The starting design, an 84-residue minibinder, sat against the Streptomyces protein EACC1 (effector-associated constant component) with one strand paired to a target strand and its first helix lying along a target helix and loop.

Starting design: SLEALEEEAEVRAFIIRKITAIGKDALDKLKAGKMKNKTDRVMLQNEFGPYDITMTYDYENGRPVFYFRVVHKGRTRTFRVTFN

Target: MTTTEAAPVAFEITLPDGGRVPDGLRVFIARDPSLRGAVRAQWEPRRVQGGTLGDGLDVLTLAVTGVLALPSAIETVKRWVSSQGGEAASVVISRDGVSVTISGVEDAEQLQNLAAALLPSSSASVEELGDQDPSAVS

Co-folded model of the target and the binder:
Amino acid sequence: MTTTEAAPVAFEITLPDGGRVPDGLRVFIARDPSLRGAVRAQWEPRRVQGGTLGDGLDVLTLAVTGVLALPSAIETVKRWVSSQGGEAASVVISRDGVSVTISGVEDAEQLQNLAAALLPSSSASVEELGDQDPSAVS
Amino acid sequence: SLEALEEEAEVRAFIIRKITAIGKDALDKLKAGKMKNKTDRVMLQNEFGPYDITMTYDYENGRPVFYFRVVHKGRTRTFRVTFN
């Protein structure tokens, strides 16, 4: 018997073109002791969308448990991207159709901002001040 | 078209959700004395492409107020965000 605190939140990791990331990333995340118990990385079948021809491709999925584990997971991904070298190395982390790009050059503040962008919003008052749409017809 | 109206609604909802989250993180950093720059830039994307987001903050009546400029597909939208 185990005590369950909260359901994990899943995030997908892909290359910028939507392709599979190297398995080395999954292994790197799995070996990070700071993520043990809070982040689990596994390959999952990618969901098939209407109008798309068959899709048997897997996608790397992070199951994140705990309110503060996401910034740590993003930091680990950033460290892996930094370690890869190469000219255009980067990965995309996404949830609910929202994605952020990790290129390996982010500082700690930038990583926190990226994590905040992936999380559900808090209570706020938002006022739209302007909207300049060049496609609008006069 | 119906498809264009649905996309517009999803784009706006995405923007509002994300600027709120970015603003909350910035508010927390301001409260902790850890905010390094008055202006910050974040690049995000979803199924409708990239969003170029610039945030700045100011104070109104002693309270932080966050201003966002969001560029998406050439369309520029600006927002004022506050937290209670």

The binder's fourth strand made backbone hydrogen bonds along the target's Ser125 to Gln132, while its helix met target residues including Gln112, Ala117 and Ser121. Residues numbered up to 84 below are the binder's, and higher numbers are the target's. Nothing was measured in a lab: all structures and outcomes were computed.

The first mutant combined R17K, D40I and N46T, and predicted binding was essentially unchanged. On the first strand, Ile40 removed a negative charge near the target's Glu109 but traded a hydrogen bond to Asn113 for packing. Lys17 gained a salt bridge to Asp96, and Thr46 only grazed the target. Gains and losses may have cancelled; the starting design remained the incumbent.

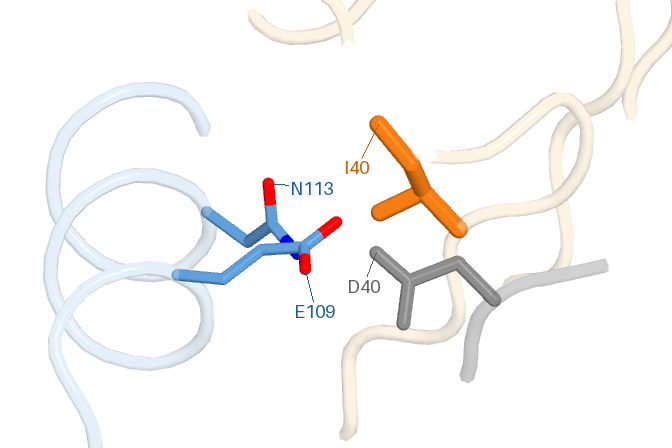
D40I near Glu109 and Asn113, with the old side chain gray, the new one orange and target residues blue. Only one of the repeated predictions is pictured each time, with dashes for its possible hydrogen bonds; the description keeps to bonds found in a majority of the models.

F14V with V42W was also computed to be neutral and was set aside. Shrinking the helix's Phe14 lost its packing against the target's Val98, and Trp42 found no lasting partner. The binder shifted its pose and gained a hydrogen bond from Asn84 to Ser123.

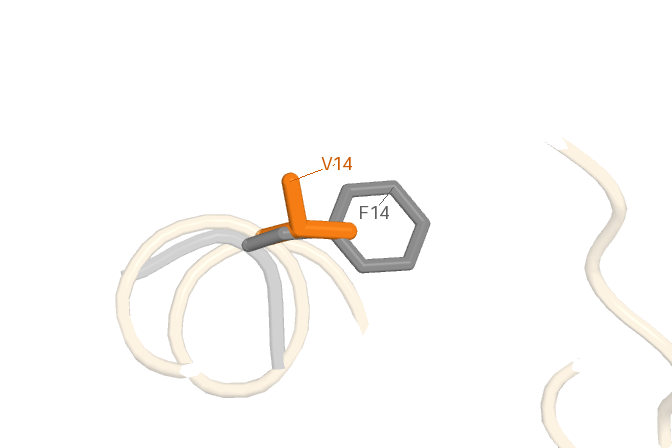
F14V, with the old binder laid onto the new pose and no target residue close enough to draw.

K29R alone was predicted to bind far better and became the incumbent. Lys29, on the helix, had simply rested against the target's Gln112. Arginine kept that contact, adding a salt bridge to Glu109 and a hydrogen bond to Asn113, probably because its broad guanidinium group can engage several polar neighbors at once. Elsewhere, Lys18 gained a hydrogen bond to the backbone of Leu119, and Ala21 settled against Ser121.

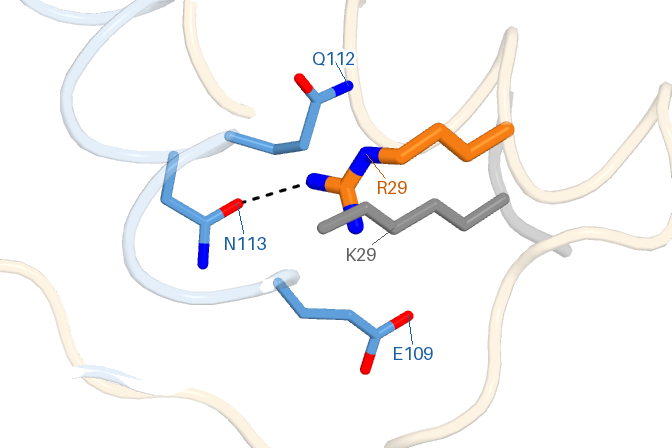
K29R with the target's Glu109, Gln112 and Asn113.

Combining T20S, R29K and Q45E sharply reduced predicted binding. Lys29 held only the bond to Asn113, and Ser20 loosened the helix's packing on the target's Ser121 to Ala124 loop. Glu45 preserved the backbone bond to Ser99. Given the previous result, losing arginine is the likeliest cause.

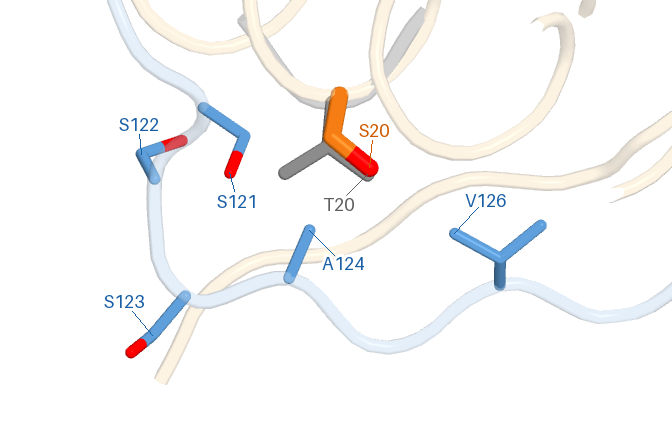
T20S beside the target's Ser121 to Ala124 and Val126.

With K31R, predicted binding stayed about level, and the incumbent stood. Neither side chain at this helix position made steady contact with the target.

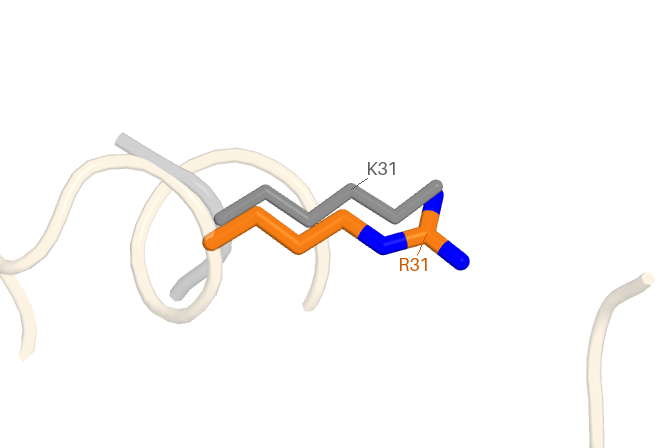
K31R, with no target residue near enough to show.

R12Q, R80H and T82Q together were computed to be favorable and were carried forward. The contacts do not explain why. Gln12 gave up a salt bridge to the target's Glu128 and His80 one to Glu127, while Lys18 gained packing on Ala117. Strand positions 80 and 82 kept their backbone hydrogen bonds, which require no particular side chain.

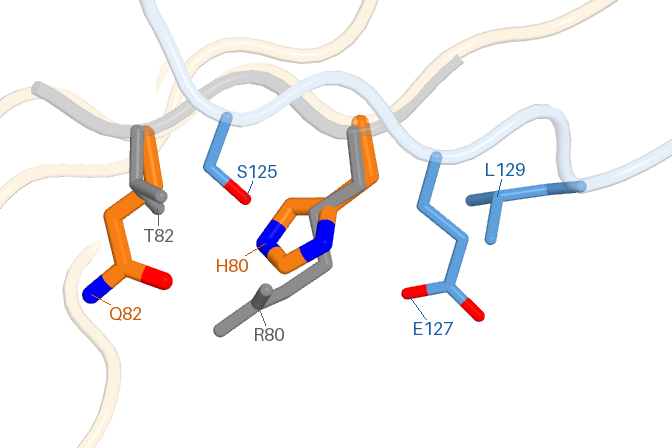
R80H and T82Q opposite the target's Ser125, Glu127 and Leu129.

The single mutant Q45L was expected to be a much weaker binder. Gln45, on the first strand, had bonded backbone to backbone with the target's Ser99; with leucine, the binder could not be placed reliably. This site may prefer a polar side chain, although a backbone contact alone cannot account for that.

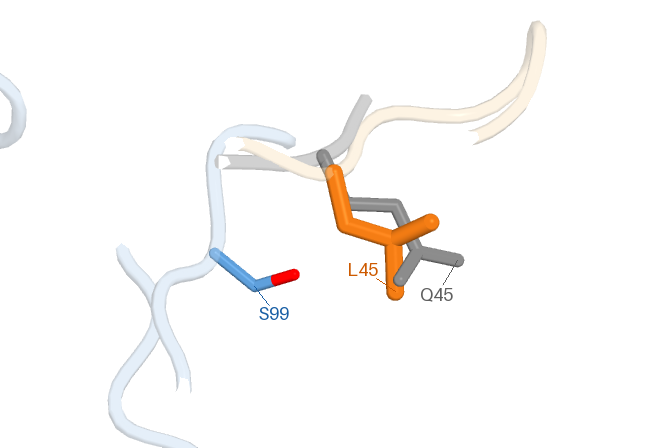
Q45L laid onto the earlier design's pose, beside the target's Ser99.

D25N plus Q82T was predicted to improve binding, giving a new incumbent. On the helix, Asn25 still lay against the target's Ala116 and added a hydrogen bond to Gln112, plausibly because an amide can donate as well as accept. The restored Thr82 kept the backbone bond to Ser125. Neither mutation was tested alone, so the gain belongs to the pair.

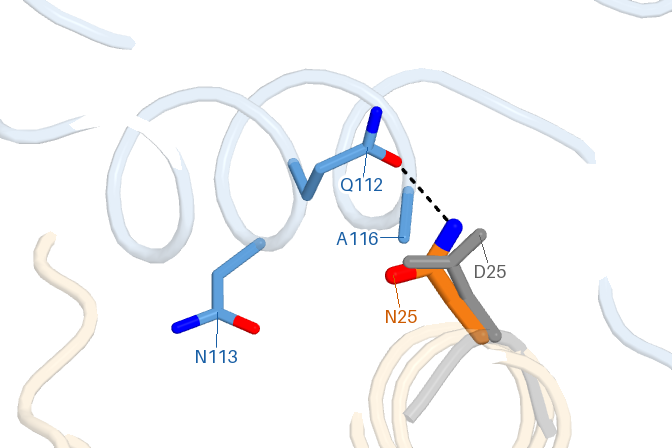
D25N with the target's Gln112, Asn113 and Ala116.

Pairing K18I with R29K was computed to be strongly unfavorable. Ile18 packed against Val98 and Ala117 but could not replace lysine's hydrogen bonds to the target backbone at Ala117 and Leu119. Lys29 formed a salt bridge to Glu109 yet lacked arginine's contacts with Gln112 and Asn113, and the binder's Asn25, Lys36 and Asn37 lost hydrogen bonds too.

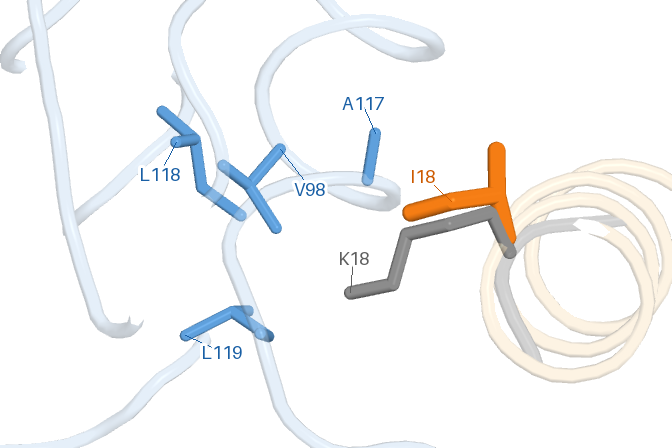
K18I among the target's Val98, Ala117, Leu118 and Leu119.

A mutant carrying K18I, M35L and N46D was predicted to bind worse. Loop positions 35 and 46 hardly met the target before or after, whereas Ile18 again forfeited the bonds to its backbone. That points to lysine's amino group, a good partner for carbonyls exposed at the end of a helix.

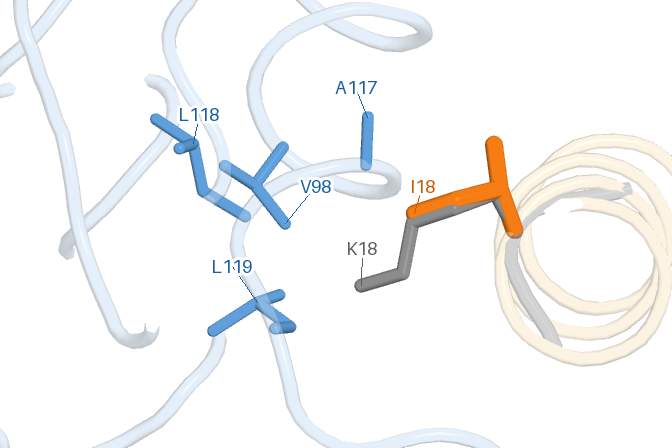
K18I beside the target's Val98 and Ala117 to Leu119.

T20H and R77T left predicted binding about the same and were not kept. His20 left the target's serine-rich loop, Thr77 lost the salt bridge to Glu128, and the pose moved. It is unclear why these losses cost so little.

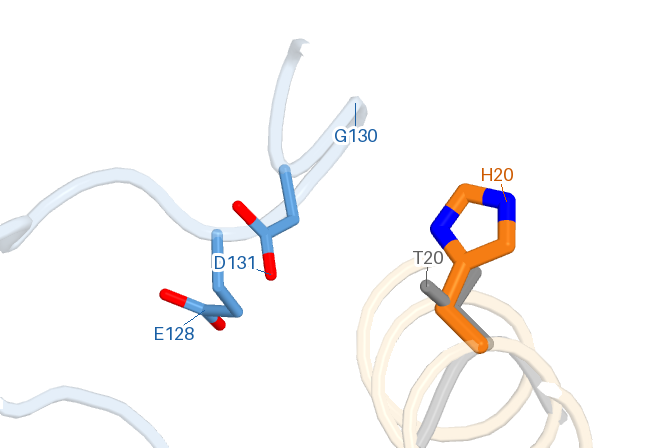
T20H with the target's Glu128, Gly130 and Asp131, the old binder laid onto the new pose.

For K36S with V81E, the computed effect was negligible, so the incumbent stayed. Loop position 36 bonded to the target's Glu109 through its backbone, which serine did too. Glu81 still leaned on Val126, perhaps through the nonpolar stem of its side chain.

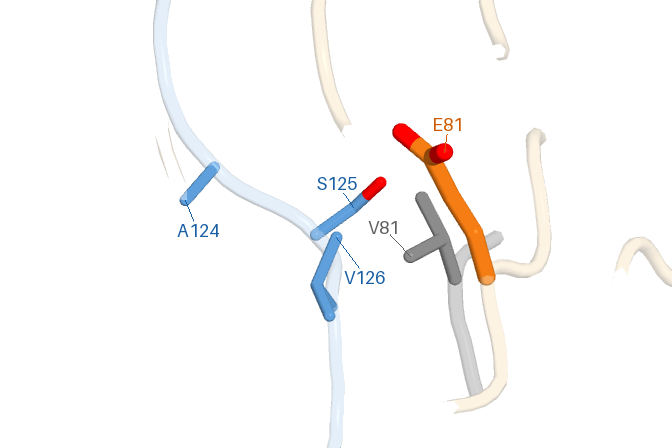
V81E next to the target's Ala124, Ser125 and Val126.

On its own, Q45E was predicted to bind about as well as the incumbent and was not adopted. The backbone bond to the target's Ser99 survived. Unlike leucine, glutamate is polar and shaped like glutamine, which may be why it was tolerated.

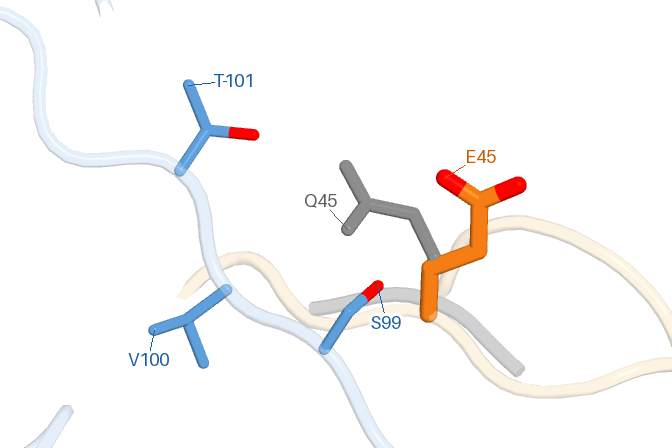
Q45E alongside the target's Ser99, Val100 and Thr101.

K18L together with F83L was predicted to impair binding. Like isoleucine, Leu18 touched Ala117 but offered no hydrogen bonds to the target backbone. Leu83 largely lost phenylalanine's contact with Ala124, and Thr20 slipped off Ser121 and Ser122. Either mutation could have contributed.

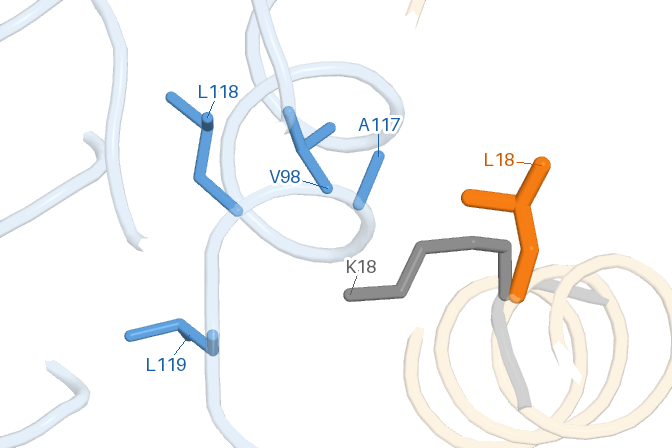
K18L with the target's Val98, Ala117, Leu118 and Leu119.

Predicted binding was greatly reduced by N25Y, R29L and Q45E, and no dependable pose emerged. Since Q45E had been neutral alone, suspicion falls on the helix mutations, which replaced the hydrogen-bonding partners of the target's Gln112 and Asn113 with more hydrophobic side chains.

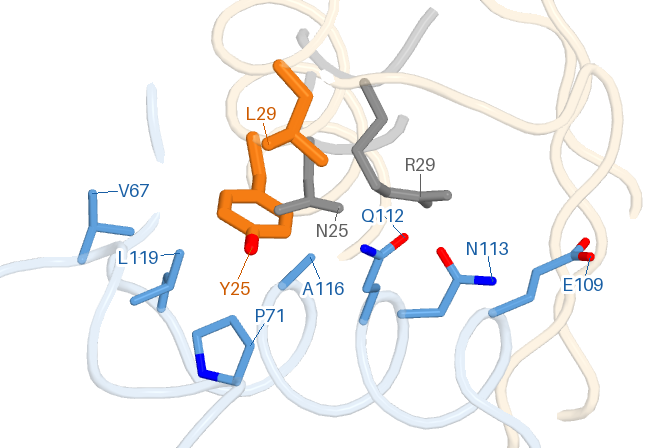
N25Y and R29L, with target residues including Glu109, Gln112, Asn113 and Ala116.

The helix mutations I16W, T20V and A21V were expected to make a far weaker binder. All three still touched the target, at Val126 or the preceding loop, but Lys24 lost its contact with Ser122 and Arg77 its salt bridge to Glu128. Extra bulk at 16 and 21 may have disturbed the fit, though the contacts do not fully explain so large a drop.

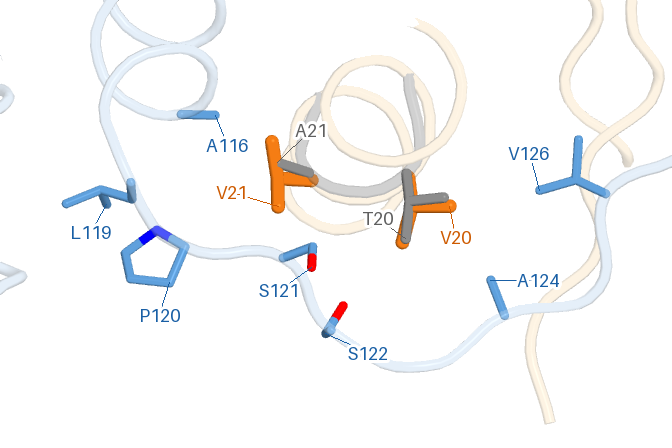
T20V and A21V near the target's Ser121, Ser122, Ala124 and Val126.

T20S with H80R improved predicted binding and replaced the incumbent. Arg80 recovered its salt bridge to the target's Glu127 while still packing against Leu129; Ser20 only brushed the target loop. The salt bridge is a tempting explanation, but it was not isolated, and an earlier mutant had improved while losing it.

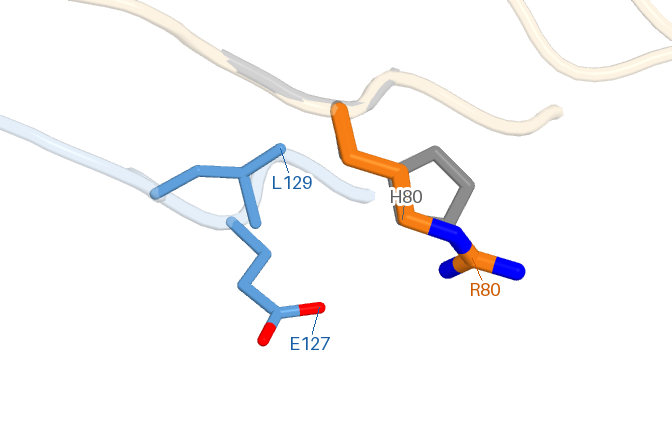
H80R with the target's Glu127 and Leu129.

That mutant was the best overall and was predicted to bind far better than the start. Its net mutations were R12Q, T20S, D25N and K29R.

Final design: SLEALEEEAEVQAFIIRKISAIGKNALDRLKAGKMKNKTDRVMLQNEFGPYDITMTYDYENGRPVFYFRVVHKGRTRTFRVTFN

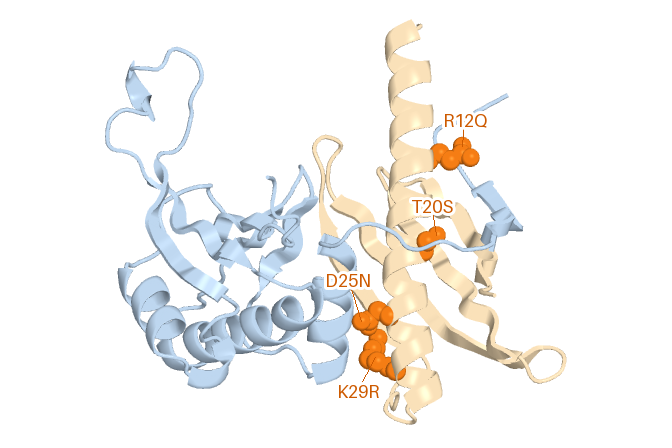
The final complex, with the target pale blue, the binder pale orange and side chains that differ from the start as orange spheres.

For this target, the predictions favor a binder that pairs with the Ser125 to Gln132 strand and brings hydrogen-bond donors to the nearby helix. Binder positions 76, 78, 80 and 82 supply the backbone pairing, with Ile16 and Phe79 covering the target's Val126. Arginines at 75, 77 and 80 complement this acidic strand, although some of its salt bridges appeared dispensable.

On the binder's helix, the clearest predicted preference is arginine at 29, facing Glu109, Gln112 and Asn113. Lysine at 18, bonding to the target backbone, and asparagine at 25, bonding to Gln112, are also favored, though only on evidence from combined mutations. Position 45 accepts glutamine or glutamate. The predictions argue against leucine at 45 and lysine at 29 and, less certainly, against hydrophobic replacements at 18, 25 and 29 or added bulk at 16 and 21.